The target is a DUF4864 domain-containing protein from Rhodobacterales.

Target sequence: MIRHYVITLILVLGVGLAGTPRAALAQSAPEIDNRVEATIAAQLEAFRAQDIPRAWSYASPLIQNLFGDQDQFARMVEQGYPMVWHPLTYRFGTARMTQTGVFQQVEVIDRDGQSHLLIYEMVEIAGDWRINGVHYMPQPPASV

Starting minibinder sequence: GKELQPALMRIFDAYMKSQPYSESAWDDIEVFAKAMILLHAYYQNGKDKDLKEKAIAAMKKLYDVIAASPDAEEEAEELLEVIEEVEAEN

Backbone model:
Amino acid sequence: MIRHYVITLILVLGVGLAGTPRAALAQSAPEIDNRVEATIAAQLEAFRAQDIPRAWSYASPLIQNLFGDQDQFARMVEQGYPMVWHPLTYRFGTARMTQTGVFQQVEVIDRDGQSHLLIYEMVEIAGDWRINGVHYMPQPPASV
Amino acid sequence: GKELQPALMRIFDAYMKSQPYSESAWDDIEVFAKAMILLHAYYQNGKDKDLKEKAIAAMKKLYDVIAASPDAEEEAEELLEVIEEVEAEN
Repeated sequence: MIRHYVITLILVLGVGLAGTPRAALAQSAPEIDNRVEATIAAQLEAFRAQDIPRAWSYASPLIQNLFGDQDQFARMVEQGYPMVWHPLTYRFGTARMTQTGVFQQVEVIDRDGQSHLLIYEMVEIAGDWRINGVHYMPQPPASV
Repeated sequence: GKELQPALMRIFDAYMKSQPYSESAWDDIEVFAKAMILLHAYYQNGKDKDLKEKAIAAMKKLYDVIAASPDAEEEAEELLEVIEEVEAEN
């Protein structure tokens, strides 16, 4: 049965509704960073292992709806974000709380050794963090 | 239709790649994220009129961000086309 998928993207989920977990509620930066970073690391490790079903499971409902299926998602990542598709290593930078969740800066080193600065848009859905977008940070021209 | 969401994403990715490094990049991404969330909600809720107005308003704010850059004139024009197409729906 195809269900009408109603994503109520309540952008401000931090208002005290009964039964609502700490979705959207901004917590202390250390706690949010830990859970957010763990989710991003899990997806990057899934890509490193080429475990596409697992990488797909960390994508938000918006991203899953946008691409429709795992194969389209995988093709988009491979073509548009090759450093995420086959990461060599990564490290976490600054994080900012937003109305919808967290923006997490991530430096990813690709298999050619090149550094890429990315912002992960993170949303909390029913107590689980999900990746709602990955954005390039503008960088100055290389001076080599 | 639903193809406008990938177009919005592609336009913003091209804009970001064209920009020099700036602290404002975080704010630009936030403006984009809100526009995409509202456009998605508009389509997921049967092209709800209230969500349509909110999505258009958020995309117009994104237009103001992109159009301020002289290096992103093409992206600004493409975004205006997306906005006009959403305005014409229903």

All structures and binding outcomes described here are computational predictions, not measurements.

## Mutant 1: Gln44Ser

Against the running best, here the starting design, the Gln44Ser mutant loses on predicted affinity. Gln44, in the binder's second helix, hydrogen-bonds to target Asn65, whereas serine makes no lasting contact. Although still polar, it is probably too short to reach.

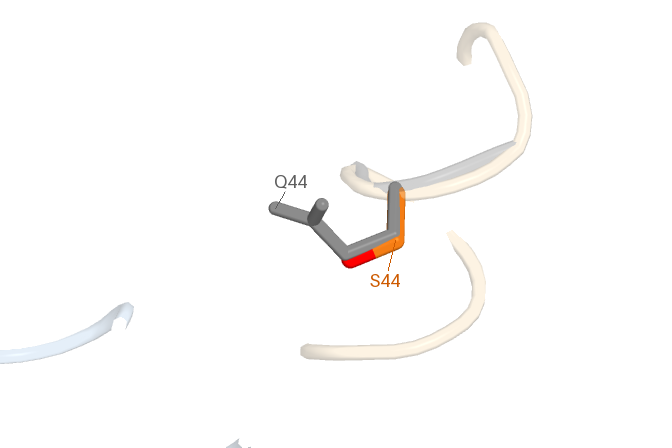
Gln44Ser, with the old binder laid onto the new pose, the old side chain gray and the new orange; target residues, otherwise blue, are too distant to appear. Only one of the repeated predictions is pictured each time, with dashes for its possible hydrogen bonds; the text counts only contacts that most of the models share.

## Mutant 2: Gln19Met

With Gln19Met, predicted binding comes out about equal to the running best. In the loop between the binder's first two helices, methionine rests against target Pro138, which glutamine only grazes, and binder Phe12 gains contact with target His135. The added packing brings no evident benefit, and Gln19 stays.

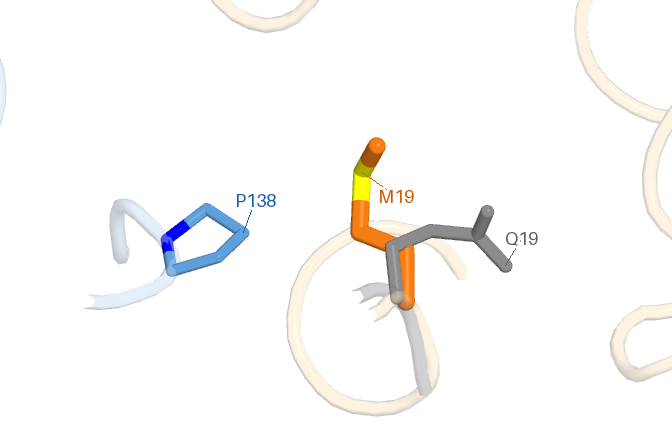
Gln19Met beside target Pro138.

## Mutant 3: Gln44Glu

The binder bearing Gln44Glu is predicted to hold the target about as well as the running best. Glutamate matches glutamine in length and keeps the hydrogen bond to target Asn65, suggesting that reach matters more here than charge. The mutation is not adopted.

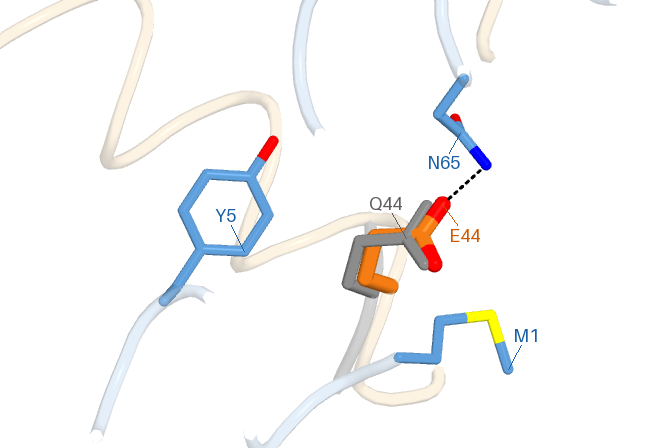
Gln44Glu with target Met1, Tyr5 and Asn65.

## Mutant 4: Met16Ile, Ile29Ala, His40Met

Against the running best, the mutant combining Met16Ile, Ile29Ala and His40Met loses heavily on predicted affinity. It cannot be placed reliably on the target, so its contacts are unknown. In the running best, first-helix Met16 grazes target Tyr136 and Pro138, while second-helix Ile29 sits against target Phe103, Ile119 and His135, and His40 against target Leu62 and Asn65. Alanine plausibly leaves a hydrophobic patch uncovered, but the individual effects cannot be separated.

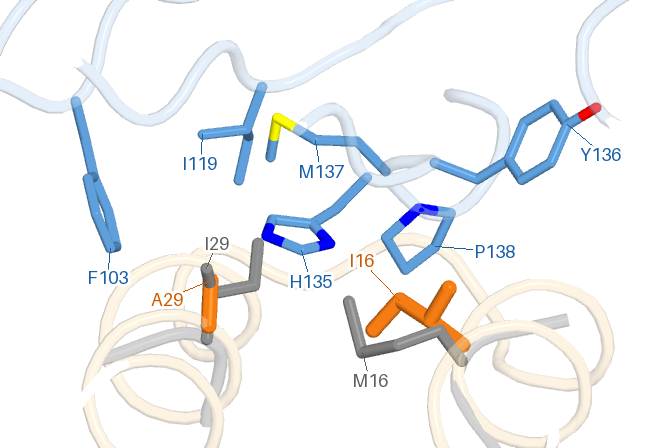
Ile29Ala and Met16Ile with target Phe103, Ile119 and His135 through Pro138.

## Mutant 5: Ala33Ser

With Ala33Ser, predicted binding comes out stronger than for the running best. This second-helix alanine only brushes target Phe103 and Glu121, whereas serine hydrogen-bonds to Glu121. The hydroxyl likely helps by giving the carboxylate a partner with little extra bulk. Ala33Ser is carried forward.

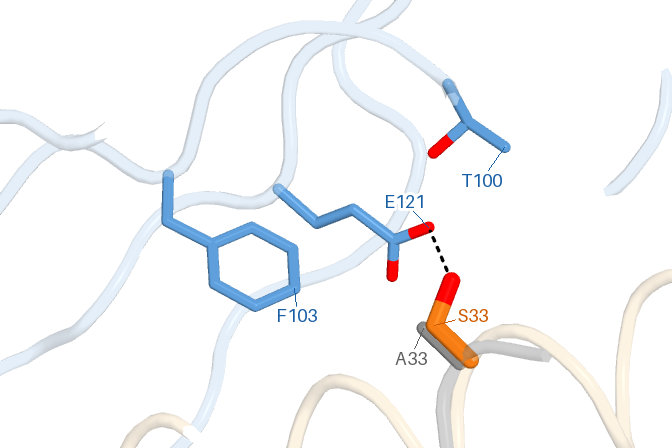
Ala33Ser with target Thr100, Phe103 and Glu121.

## Mutant 6: Phe12Leu, Tyr21Val, Glu23Lys

The binder bearing Phe12Leu, Tyr21Val and Glu23Lys is predicted to stick far less well than the running best. Leu12 preserves the first-helix contact with target His135. In the loop, Val21 retains target Gln139 and Pro140 but loses Pro138. In the second helix, Lys23 forfeits glutamate's salt bridge to target Arg96. Both the smaller loop residue and the charge reversal may contribute.

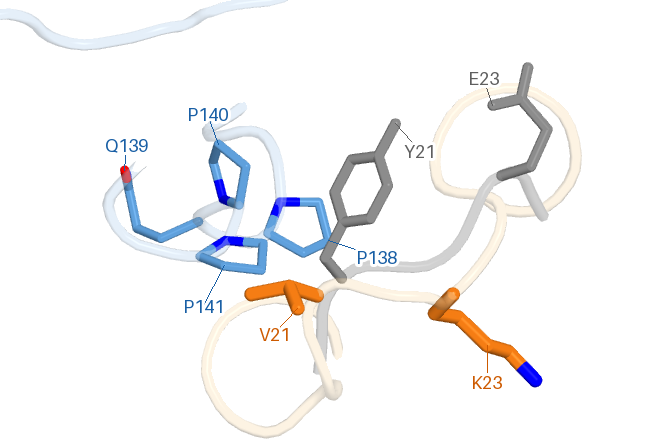
Tyr21Val and Glu23Lys, with the old binder laid onto the new pose, beside target Pro138 through Pro141.

## Mutant 7: Glu30Ile

Against the running best, the Glu30Ile mutant loses on computed affinity. Isoleucine keeps this second-helix position against target Phe103 and also reaches Thr98, while binder Ser33 gains contact with Phe103. These added contacts do not explain the loss.

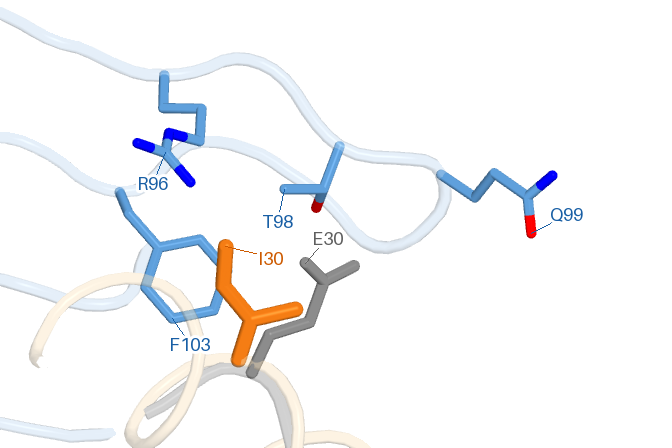
Glu30Ile with target Arg96, Thr98, Gln99 and Phe103.

## Mutant 8: Met9Ile

With Met9Ile, modelled binding comes out stronger than for the running best. First-helix Met9 lies against target Leu66, whereas isoleucine only skims Leu66, Phe67 and Tyr81. Elsewhere, binder Gln5 gains contact with target Leu66 and binder Met16 with target Tyr136, although binder Met36 loosens from target Leu62. The benefit may therefore be indirect, arising from how the helix settles. Met9Ile is carried forward.

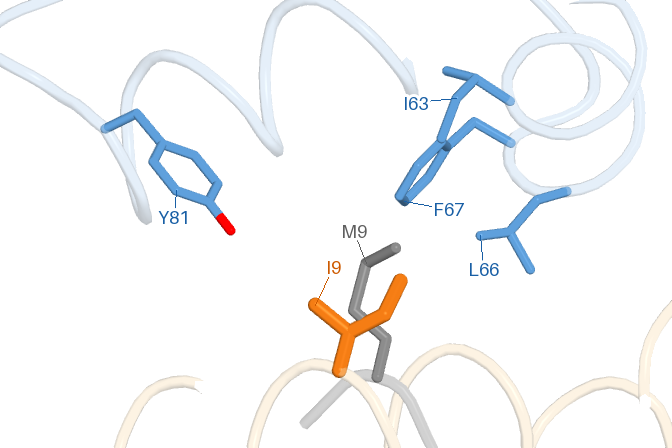
Met9Ile with target Ile63, Leu66, Phe67 and Tyr81.

## Mutant 9: Ile9Val, Glu23Leu, Ile29Leu

The binder bearing Ile9Val, Glu23Leu and Ile29Leu is expected to hold the target far more weakly than the running best. Leu29 keeps isoleucine's partners, Val9 grazes only target Leu66, and Leu23 loses the salt bridge to target Arg96, which binder Asp27 takes over. The first helix also loses packing against target Leu66 and Tyr136, a possible cause that cannot be assigned to one mutation.

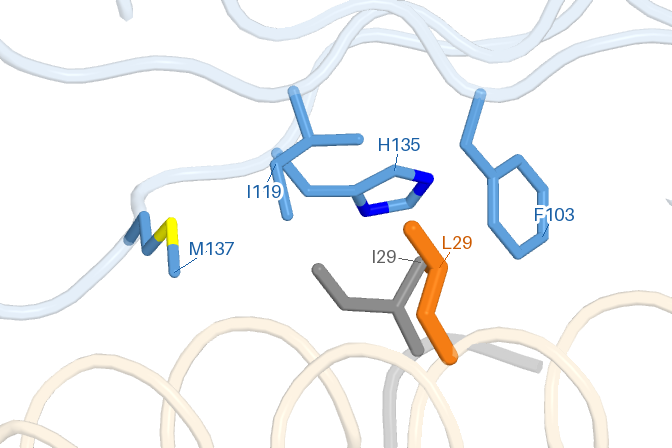
Ile29Leu with target Phe103, Ile119, His135 and Met137.

## Mutant 10: His40Thr

Against the running best, the His40Thr mutant loses substantially on predicted affinity. Histidine spans target Leu62 and Asn65, while threonine reaches only Leu62. The flat, polar ring seems better suited to covering a hydrocarbon side chain and a neighbouring amide together.

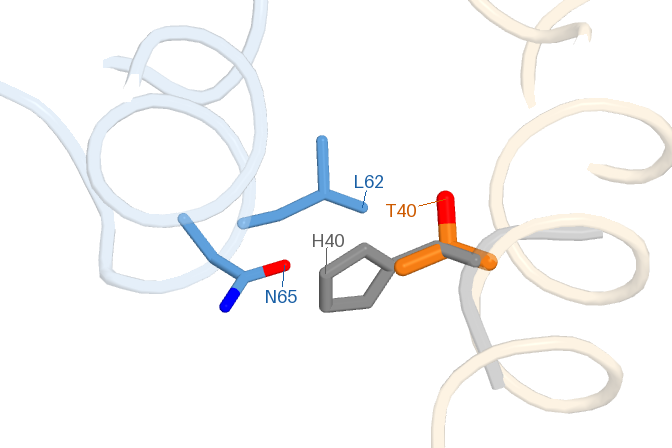
His40Thr with target Leu62 and Asn65.

## Mutant 11: Lys17Ala

With Lys17Ala, predicted binding comes out much weaker than for the running best. First-helix Lys17 lies against target Tyr136. Alanine loses this contact, and binder Asp13 and Met16 lose their packing against the same tyrosine. Lysine's long aliphatic stem probably supports the whole cluster around the ring.

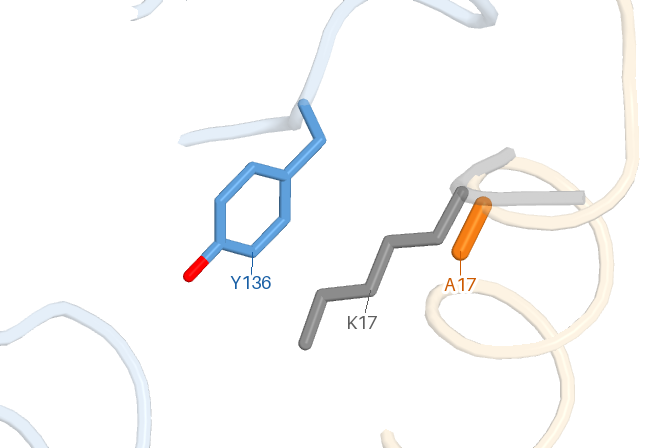
Lys17Ala beside target Tyr136.

## Mutant 12: Ile9Glu, Asp13Asn, Gln19Arg

The binder bearing Ile9Glu, Asp13Asn and Gln19Arg is predicted to stick far less well than the running best. Glu9 gains a hydrogen bond to target Tyr81, Asn13 preserves aspartate's contacts with target Tyr81 and Tyr136, and Arg19 settles against target Pro138. The contacts offer no clear explanation, though placing a carboxylate near the hydrophobic target residues Leu66 and Phe67 may be costly.

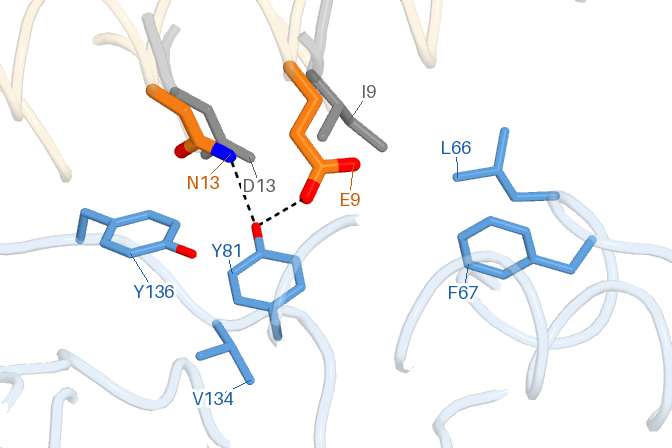
Asp13Asn and Ile9Glu with target Leu66, Phe67, Tyr81, Val134 and Tyr136.

## Mutant 13: Lys17Asp, Tyr21Ile, Ser33Lys

Against the running best, the mutant combining Lys17Asp, Tyr21Ile and Ser33Lys loses heavily on modelled affinity. No reliable bound arrangement emerges. The mutations replace the binder's partners for target Tyr136, the Pro138 to Pro141 stretch and Glu121, respectively, so several attachment points may be disrupted together.

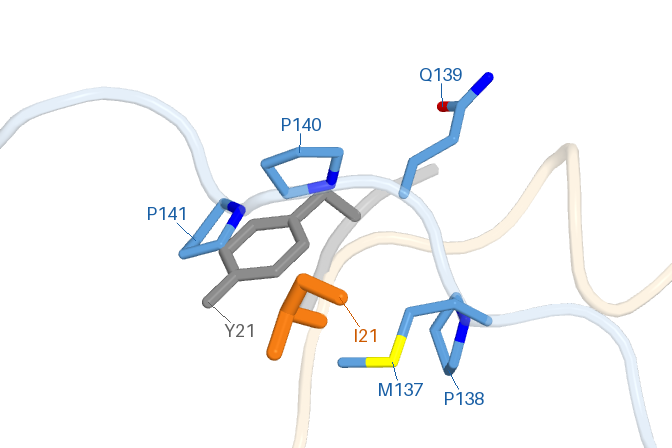
Tyr21Ile with target Met137 through Pro141.

## Mutant 14: Ser33Asn, Ile37Tyr, His40Met

With Ser33Asn, Ile37Tyr and His40Met, computed binding comes out far weaker than for the running best. Asn33 keeps the hydrogen bond to target Glu121. Second-helix Tyr37 turns isoleucine's glancing contacts into packing against target Leu62 and hydrogen bonds to Glu121 and Asn132. However, Met40 loses target Asn65, and binder Glu23 loses its salt bridge. The resemblance to His40Thr implicates position 40 without isolating it.

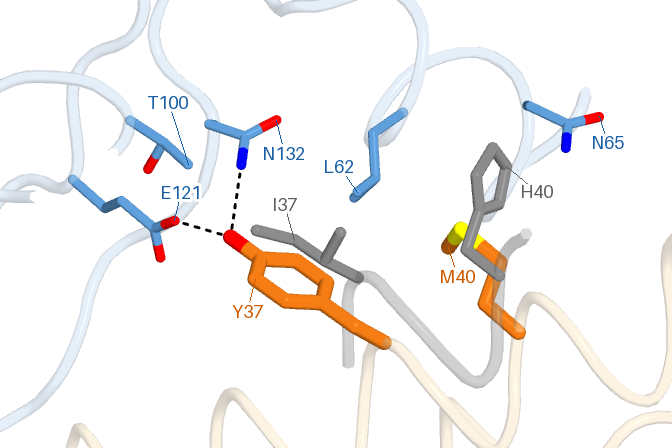
Ile37Tyr and His40Met with target Leu62, Asn65, Thr100, Glu121 and Asn132.

## Mutant 15: His40Pro

The binder bearing His40Pro is predicted to hold the target far more weakly than the running best. Proline maintains contact with neither target Leu62 nor Asn65, again suggesting that histidine's coverage matters. Lacking a backbone amide hydrogen, it may also distort the second helix.

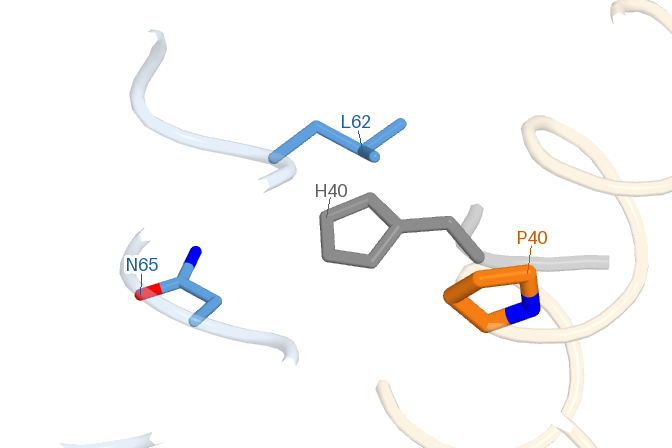
His40Pro with target Leu62 and Asn65.

## Mutant 16: Asp28Asn, Met36Phe, Ile37Arg

Against the running best, the mutant combining Asp28Asn, Met36Phe and Ile37Arg wins on predicted affinity. All three lie in the second helix. Phe36 presses against target Leu62 and Leu66, which methionine only brushes. Position 28 has no steady partner before or after, and Arg37, like isoleucine, merely skims target Leu62, Thr100 and Glu121. Aromatic coverage of the leucines is a plausible explanation, but no mutant isolates it. All three mutations are carried forward.

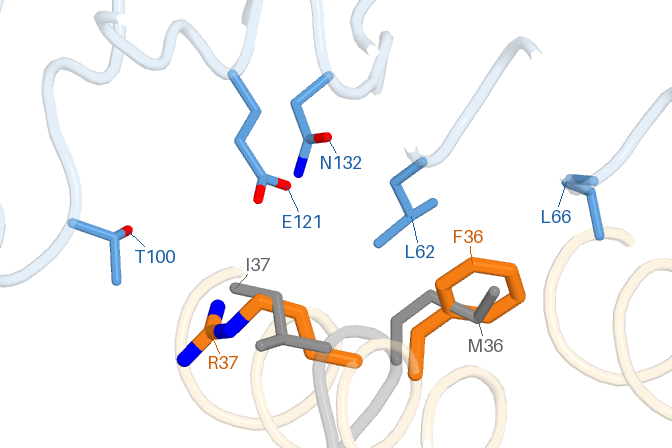
Ile37Arg and Met36Phe with target Leu62, Leu66, Thr100, Glu121 and Asn132.

## Mutant 17: Gln5Asn, Ser33Asp, Gln44Asn

With Gln5Asn, Ser33Asp and Gln44Asn, predicted binding comes out much weaker than for the running best. First-helix Asn5 still meets target Leu66, and Asn44 grazes target Asn65, as Gln44 now does. Asp33, however, replaces the hydrogen bond to target Glu121 with a nearby like charge. Repulsion probably contributes, even though binder Arg37 gains a salt bridge to that glutamate.

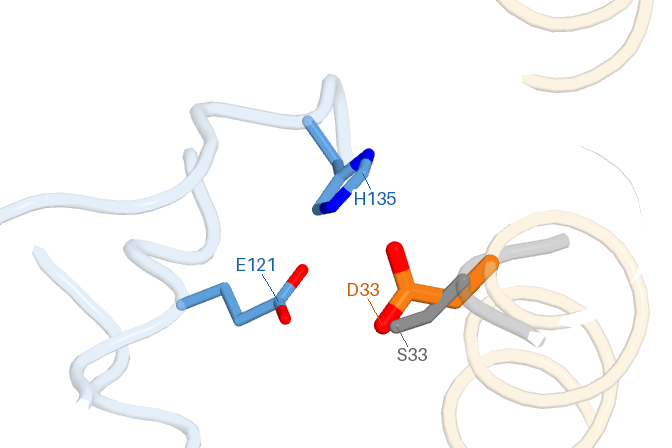
Ser33Asp with target Glu121 and His135.

## Mutant 18: Asp13Phe, Met16Tyr, Phe36Leu

The binder bearing Asp13Phe, Met16Tyr and Phe36Leu is expected to stick far less well than the running best. It shifts on the target, with Phe13 meeting target Tyr5 and Thr8 in place of Tyr81 and Tyr136. Binder Tyr16 keeps target Pro138 and hydrogen-bonds to the Tyr136 backbone, while binder Leu36 loses target Leu62 and Leu66. Added bulk on the first helix and reduced bulk on the second could both contribute.

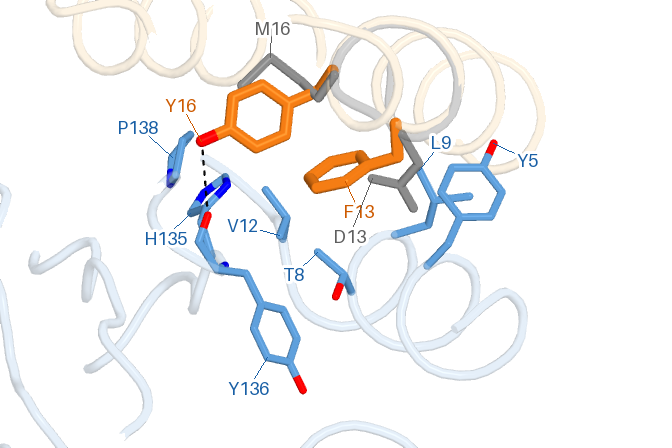
Asp13Phe and Met16Tyr, with the old binder laid onto the new pose, among target residues including Tyr5, Thr8, Tyr136 and Pro138.

## Mutant 19: Lys17Ala

Against the running best, which now includes Asn28, Phe36 and Arg37, the Lys17Ala mutant loses on predicted affinity. Binder positions 16 and 17 again lose contact with target Tyr136. The penalty is less severe than before, perhaps because binder Asp13 keeps its packing and Arg37 gains a salt bridge to target Glu121.

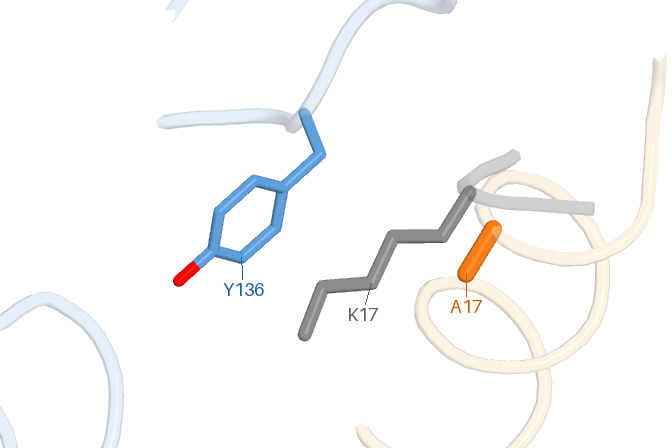
Lys17Ala beside target Tyr136.

## What the predictions favor

The best design overall is mutant 16, which carries Met9Ile, Asp28Asn, Ala33Ser, Met36Phe and Ile37Arg. It has a confidently modelled interface and is predicted to bind far better than the starting design.

Final sequence: GKELQPALIRIFDAYMKSQPYSESAWDNIEVFSKAFRLLHAYYQNGKDKDLKEKAIAAMKKLYDVIAASPDAEEEAEELLEVIEEVEAEN

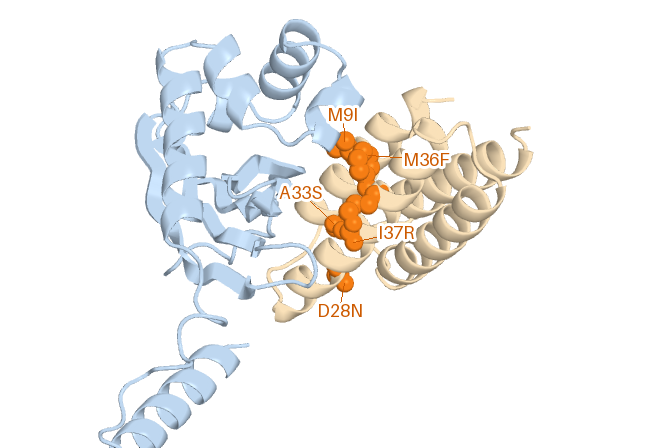
The final complex, with the target pale blue, the binder pale orange and side chains that differ from the start as orange spheres.

The predictions favor hydrophobic coverage of the target's strands around Phe103, Ile119 and His135, supplied by binder Trp26, Ile29 and Phe32, although none is mutated alone. Over target Leu62, Asn65 and Leu66, they favor histidine at binder position 40, isoleucine over methionine at 9 and, less certainly, phenylalanine at 36. Target Tyr136 is best served by a long side chain such as binder Lys17, while binder Met16 and Tyr21 cover the adjacent proline-rich loop.

Among polar contacts, the clearest preference is for a small, neutral hydrogen-bond donor at binder position 33, facing target Glu121. Binder Asp13 and Glu23 pair with target Tyr81 and Arg96, respectively, and position 44 appears to benefit from glutamine-like reach. The predictions argue against shortening the side chains at 17 or 40 and against isoleucine at 30. More tentatively, since the evidence comes from combined mutations, they disfavor charge at 9 or 33, loss of the acid at 23, and smaller residues at 21, 29 or 36.